Mutating a nanobody against a Fischerella histidine kinase

The surface this nanobody covers is a short beta strand, the loop after it and the helices on either side. It offers exposed backbone, a lysine and a spread of hydrophobic side chains. It belongs to a response regulator receiver sensor signal transduction histidine kinase from Fischerella, and the sequence here may be just one domain of that protein.

The target: MSQESVSATKGNILIVDDQLDNLRVLSTILMDEGYQVCKALNGQMGLIACQTLAPDLILLDINMPDINGYEVCQRLKANWQTCSIPIIFLSVLDDVSDKVKGIKMDGADYITKPFQLEEVVVRVQNQYK

The starting nanobody, 126 residues long: QVQLVESGGGLVQAGGSLRLSCAVSGRTVSDVDTGWFRQAPGKEREFVATIFGGSGTRLYADSVKGRFTISRDTAKNMVFLQMNSLKIEDTALYYCAVNTRRGGPSAGIAEDYDYWGQGTQVTVSS

Backbone model:
Amino acid sequence: MSQESVSATKGNILIVDDQLDNLRVLSTILMDEGYQVCKALNGQMGLIACQTLAPDLILLDINMPDINGYEVCQRLKANWQTCSIPIIFLSVLDDVSDKVKGIKMDGADYITKPFQLEEVVVRVQNQYK
Amino acid sequence: QVQLVESGGGLVQAGGSLRLSCAVSGRTVSDVDTGWFRQAPGKEREFVATIFGGSGTRLYADSVKGRFTISRDTAKNMVFLQMNSLKIEDTALYYCAVNTRRGGPSAGIAEDYDYWGQGTQVTVSS
């Protein structure tokens, strides 16, 4: 009997963000929706956790002081063990406005800060459809 | 009430080995996440390793991966850190800590660990 069959979840999500408050807000929203969530506070720990835990989905902050989210994404895409894991970026509106910054990562999905519960839930749900 | 008592620290020459032990009371090690953190003088506390309660999955900081092994003994309710190939930069006060999972599992975030031991000193000499 696997442990996850005892408390079934909608999925296993890794959140990577250098702001502890962001991690706590997102984890509360997603755990309340029935996801299992793990949190990492910087890009290096995000890479380690992704390779170790093999999450179904990664929510990834762009502006982190050690390794920015763009570089984390490129490293994950270059590794055959993690390249298929979908990534949703966490960004402030000015960096990823549809008019100016939307072409930075072709085909990428984004959640804007400050987080809105319904946007987070809908964007995450779409990755599991 | 959860209590954590570390032991096994000491003085060791570079290249040597030590095994740290953490005796946990008040909670079962298979129900909580148990981690090792360390703090060198003048530095911030840093993550070393964790073992997740239910799954037993082990996570390591890059600086210790391949040299340190975290393990547990559920019958004795203990967690261990086997430290091999020790380097001078491993000198630190080592803490055992428990995350009871109120905010969910975390990848080495010290603020998510709600119970801490008093620490055991590891000193690596040349």

Residues are numbered sequentially along each chain, without an antibody numbering scheme. Every structure and binding effect here is computed rather than measured.

At the start, the binder's CDR3 loop lies along the target strand. Binder G103, P105 and A107 use their backbones to hydrogen bond with target K39, and binder D112 forms a salt bridge with the same lysine. CDR2 and nearby framework residues cover the target helix running from Q44 to L53. Each step mutates the best design so far, called the reference, and is compared with it.

The first step, F52W with L59D in CDR2, likely makes the nanobody a far looser binder than the reference. Binder F52 rests against target L53, and binder L59 against target I48 and T52. With both changed, the model finds no reliable placement for the binder. A charge on this largely hydrophobic helix could be costly, as could the larger ring, but the pair cannot separate them. Neither is kept.

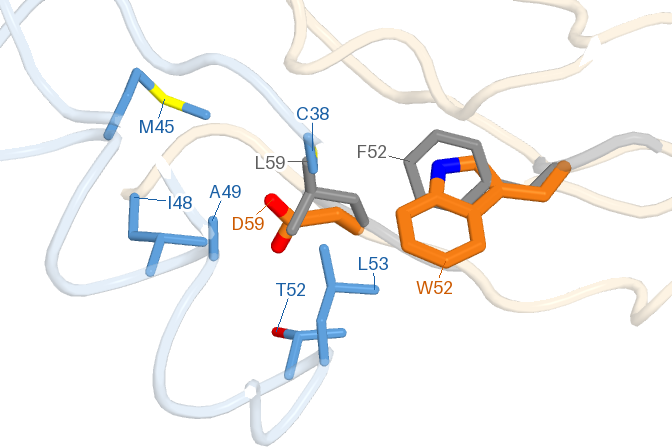
F52W and L59D overlaid on the reference pose near target I48, T52 and L53, with old side chains gray, new ones orange and target residues blue. Here and below, any dashes link polar atoms that lie close in one sampled model; only those that persist from model to model count as bonds in the text.

As far as predicted binding goes, I109V with D112Y in CDR3 is highly detrimental. In the reference, binder I109 nestles against target K39, A40 and L41 while binder D112 pairs with the lysine's charge. Valine shortens the first side chain and tyrosine removes the charge of the second. The variant's position on the target is uncertain, and the reference stays.

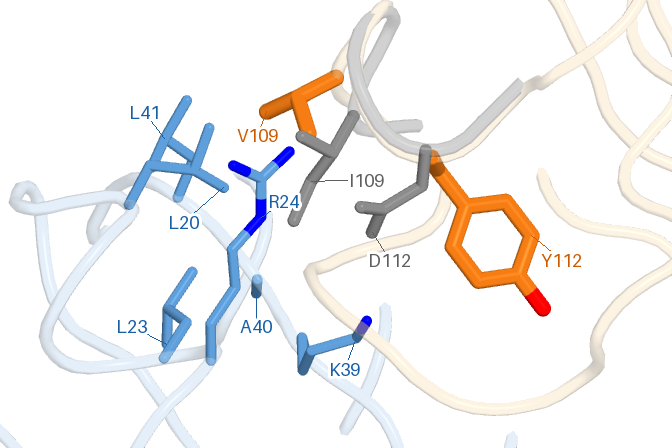
I109V and D112Y overlaid on the reference pose near target K39, A40 and L41.

I109K, applied alone, is expected to yield a much looser binder. The isoleucine's packing against target K39, A40 and L41 gives way to no dependable pose. A plausible reason is that lysine brings a positive charge into a snug nonpolar contact, right beside the target's own lysine.

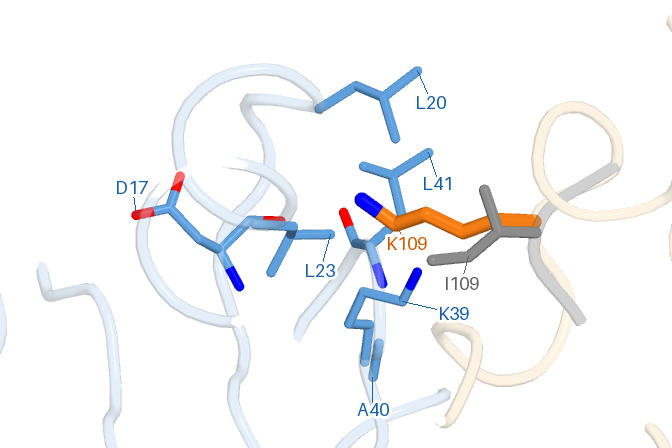
I109K overlaid on the reference pose among target L20, L23, K39, A40 and L41.

Per the model, R101Y in CDR3 probably leaves recognition of the target intact. Neither arginine nor tyrosine holds a steady contact here, which fits the indifference to such a change in chemistry. With nothing gained, the binder keeps R101.

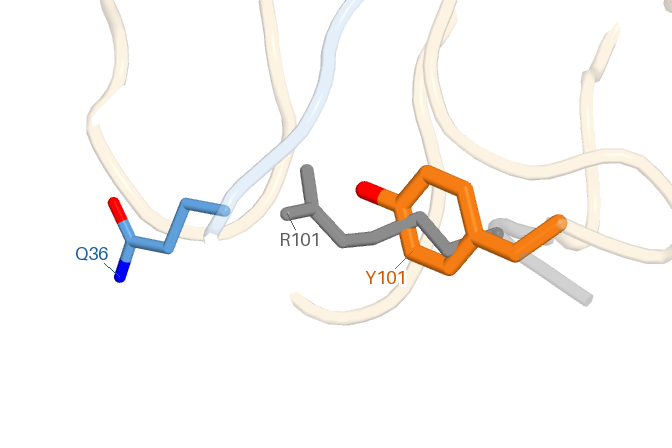
R101Y shown with target Q36.

A107S with D112Q likely loosens binding a great deal. Binder A107 shares a backbone hydrogen bond with target K39 and sits against target A40, so serine adds a hydroxyl at a close contact. Glutamine at binder position 112 can hydrogen bond but cannot form the salt bridge. The variant cannot be placed with confidence, and either mutation could be responsible.

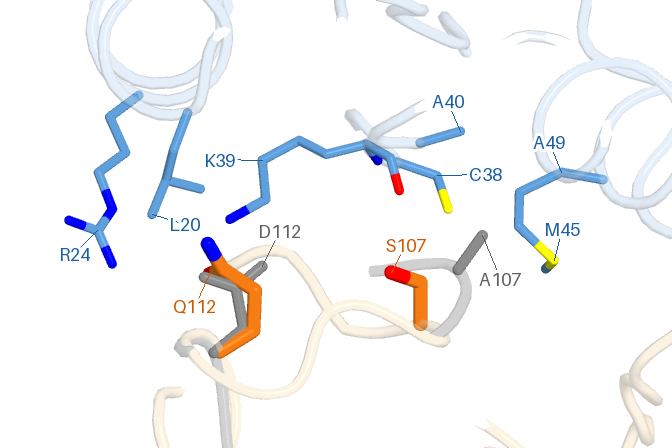
A107S and D112Q overlaid on the reference pose near target R24, K39 and A40.

For modelled binding, D112W on its own is strongly detrimental. A bulky neutral ring replaces the carboxylate paired with target K39, and no convincing complex emerges. This isolates binder position 112 as sensitive. Tyrosine, glutamine and tryptophan all lack the negative charge, which suggests that it matters, although the first two come with other mutations.

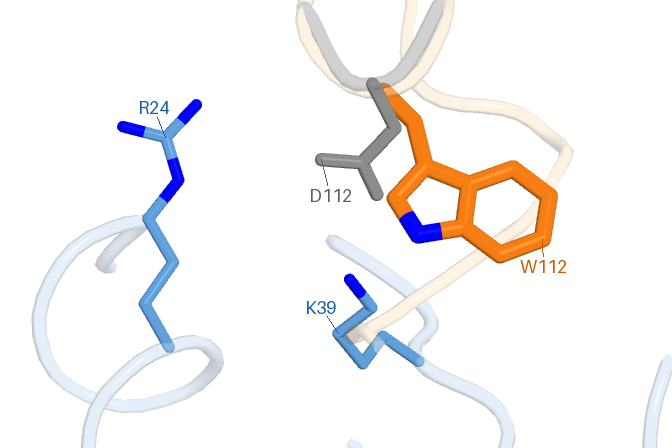
D112W overlaid on the reference pose beside target R24 and K39.

Applying S55Y and R58N to CDR2 yields what is predicted to be a looser binder. Binder S55 has no stable contact, whereas the tyrosine hydrogen bonds to the backbone of target E4. Binder position 58 only grazes target T52, before and after. Meanwhile, binder S106 loses its packing against target K39. The new hydrogen bond apparently does not cover the pair's costs, and both mutations are dropped.

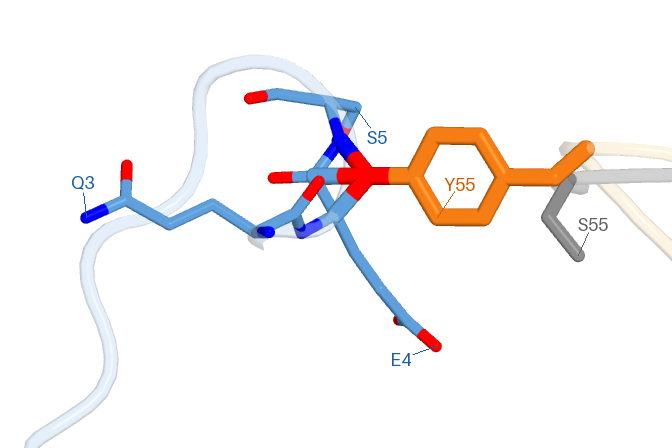
S55Y beside target Q3, E4 and S5.

According to the model, N99H with G104W in CDR3 probably impairs recognition severely. Binder position 99 has no steady contact in either form. Binder G104 only brushes target M31 and K39, while the tryptophan spreads across target N12, I13, Q36, V37, C38, L53 and P55. However, binder G103 and P105 lose their hydrogen bonds to target K39, and binder D62 comes away from target I48. The new packing seems a poor trade for the loop's original fit along the strand.

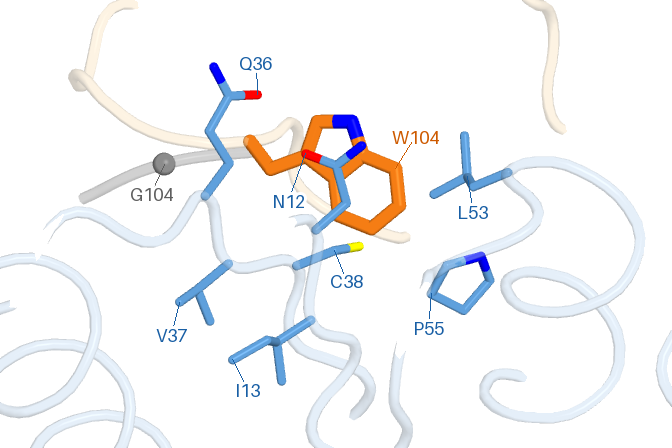
G104W near target I13, Q36, V37, C38 and L53, with the old binder overlaid on the new pose.

I109P likely makes the binder far looser than the reference, which is still the starting design. Where isoleucine lies against target K39, A40 and L41, proline leaves no trustworthy pose to inspect. It restricts the backbone and has a very different shape. Together with I109K, this suggests that the isoleucine's fit is important.

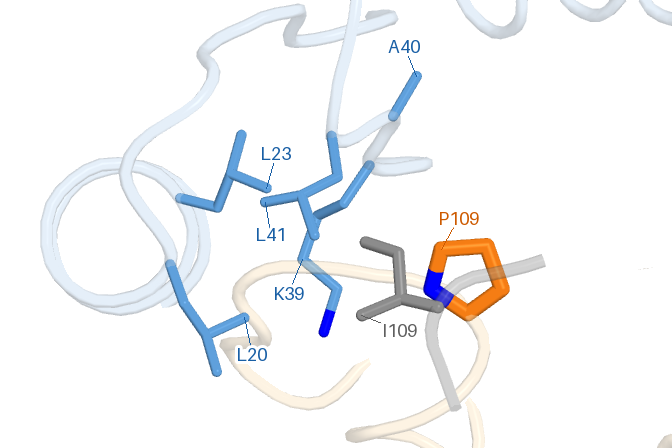
I109P overlaid on the reference pose near target K39, A40 and L41.

In terms of predicted binding, G103L with P105L in CDR3 is beneficial. Binder position 103 keeps its backbone hydrogen bond to target K39. Binder L105 keeps the proline's backbone bond to that lysine, adds one to target V37 and packs against target C38, although binder S106 loses its contact with the lysine. Unlike proline, leucine has a backbone NH to donate, which may let the loop pair more fully with the strand. This double mutant becomes the reference.

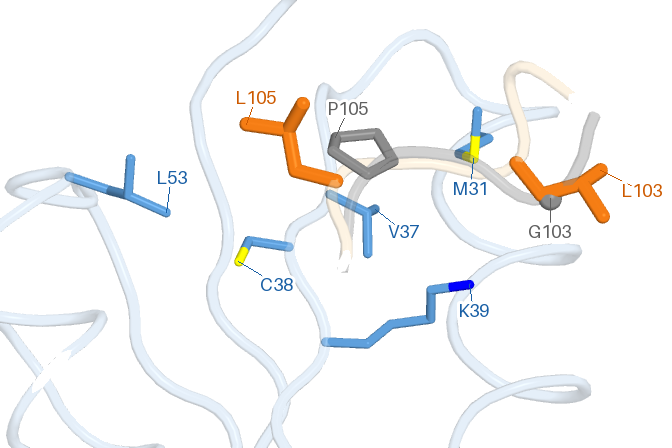
G103L and P105L beside target M31, V37, C38 and K39.

L105Q and I109L, applied to this new reference, are computed to yield a much looser binder. The contacts of binder L105 with target V37, C38 and K39, and of binder I109 with target K39, A40 and L41, give way to an unresolved placement. Glutamine could in principle make the same backbone bonds, so its polarity or the different branching of leucine at 109 may be the cause. Neither is carried forward.

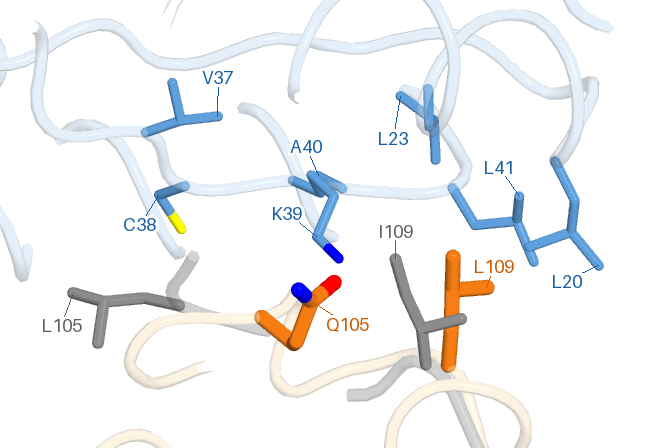
L105Q and I109L overlaid on the reference pose along target V37 to L41.

The model indicates that L103R with I109D probably impairs recognition greatly. In the reference, both positions contact target K39, the first through its backbone and the second by packing. The variant has no well-defined pose. Aspartate might look like a partner for the lysine, but it gives up the isoleucine's hydrophobic surface. That reading fits the other changes at binder position 109, though the arginine may contribute too.

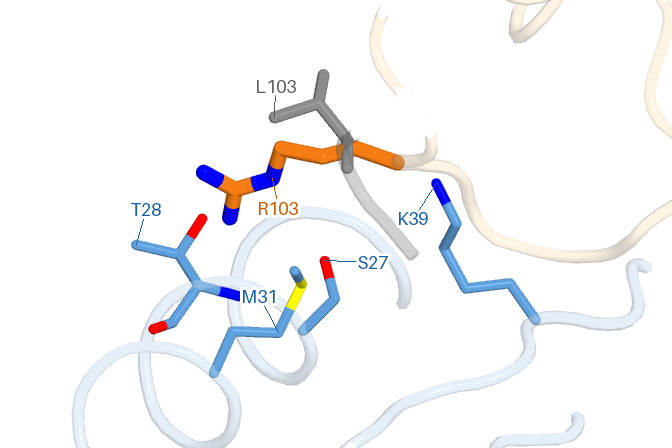
L103R overlaid on the reference pose near target S27, T28, M31 and K39.

L103G, which restores the original glycine, likely makes the binder tighter than the reference. The backbone hydrogen bond to target K39 persists, so it has no need of the leucine side chain. Elsewhere, binder R101 comes close to target R24, a meeting of like charges that would not normally help. These contacts do not explain the gain, though glycine's flexibility may ease the loop's fit. This variant, still carrying L105, becomes the reference.

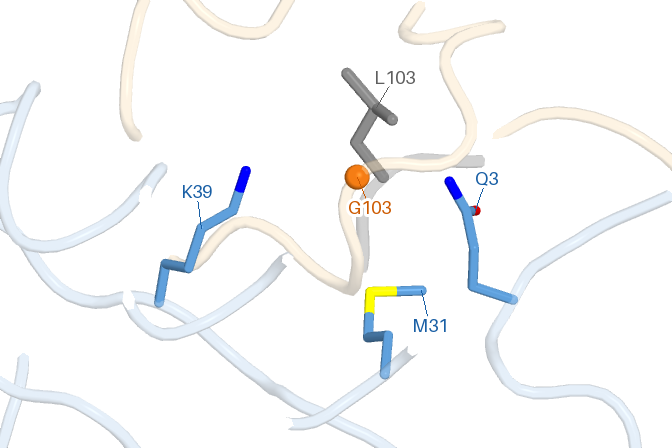
L103G shown with target Q3, M31 and K39.

As far as computed binding goes, G104S with L105A is detrimental. The serine turns a glancing contact into packing against target M31 and a hydrogen bond to target K39. The alanine keeps the backbone bonds to the strand and the contact with target C38, while exchanging target E4 for M1. Binder G103 switches its hydrogen bond from target K39 to V37, and binder R101 leaves target R24. The smaller side chain at 105 or the rearranged loop could account for the loss, and the reference stands.

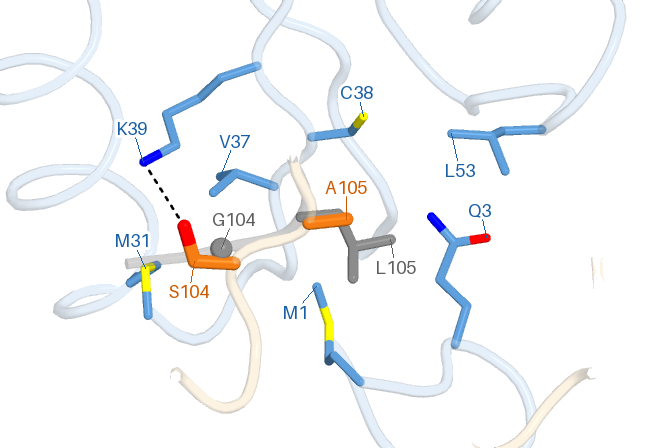
G104S and L105A near target M1, M31, V37, C38 and K39.

R102N in CDR3 is predicted to yield a binder about equivalent to the reference. The arginine only skims target Q3 and M31, and the asparagine just skims the methionine. Binder T57 picks up packing against target L53, and binder R101 moves away from target R24. These shifts bring no clear advantage, so the binder keeps R102.

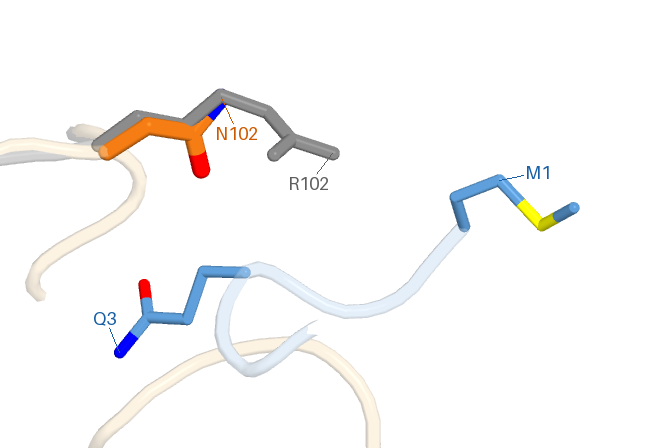
R102N shown with target M1 and Q3.

Per the model, F52N in CDR2 probably impairs recognition badly. In the current reference, the phenylalanine makes only light contact with target L53, and asparagine makes no lasting contact at all. Binder L105 gains packing against target L53, and binder D112 gains a salt bridge with target R24. The contacts do not account for so large a drop, but the ring may help support the binder's own loops. F52 stays.

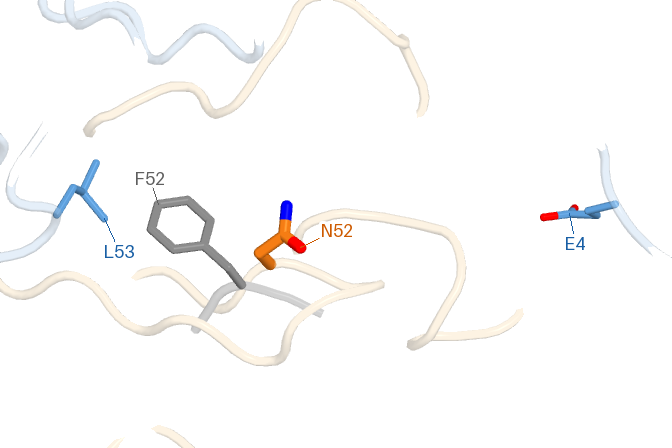
F52N shown with target E4 and L53.

The best design overall is the reference left by L103G. It differs from the start only by P105L, so that mutation earns the credit for its far better predicted binding. Its interface is modelled with confidence.

The final sequence: QVQLVESGGGLVQAGGSLRLSCAVSGRTVSDVDTGWFRQAPGKEREFVATIFGGSGTRLYADSVKGRFTISRDTAKNMVFLQMNSLKIEDTALYYCAVNTRRGGLSAGIAEDYDYWGQGTQVTVSS

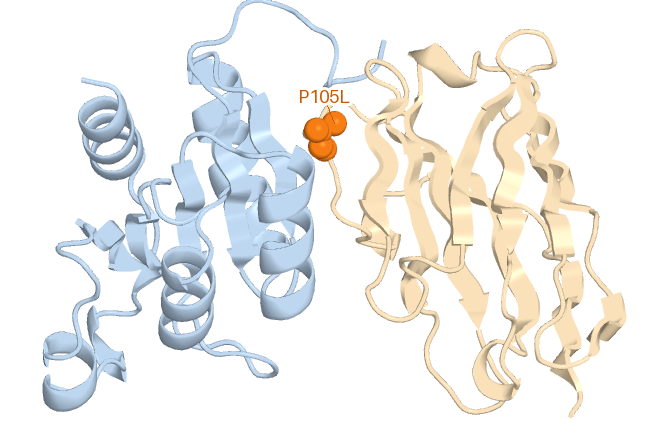
The whole final complex, with the target pale blue, the binder pale orange and the P105L side chain as orange spheres.

The predictions favor a binder whose CDR3 pairs backbone to backbone with the target strand from V37 to K39. Leucine at binder position 105 suits this better than proline, apparently by offering both a backbone NH and a nonpolar side chain for target C38. Around it, the favored loop has glycine at 103, isoleucine at 109 against target K39, A40 and L41, and a negatively charged aspartate at 112 for the lysine. It also keeps the small G104 and A107, though these are only tested in paired mutations.

On the neighboring target helix, the favored design keeps hydrophobic binder F47 and L59 over target M45, I48 and T52, with binder D62 hydrogen bonding to target Q44. The aromatic binder F52 is worth retaining despite its light contact, while positions 101 and 102 tolerate the substitutions tried. The predictions argue against charge or proline at binder position 109, against giving up the aspartate at 112, and against extra contacts that come at the expense of the loop's hydrogen bonds to target K39.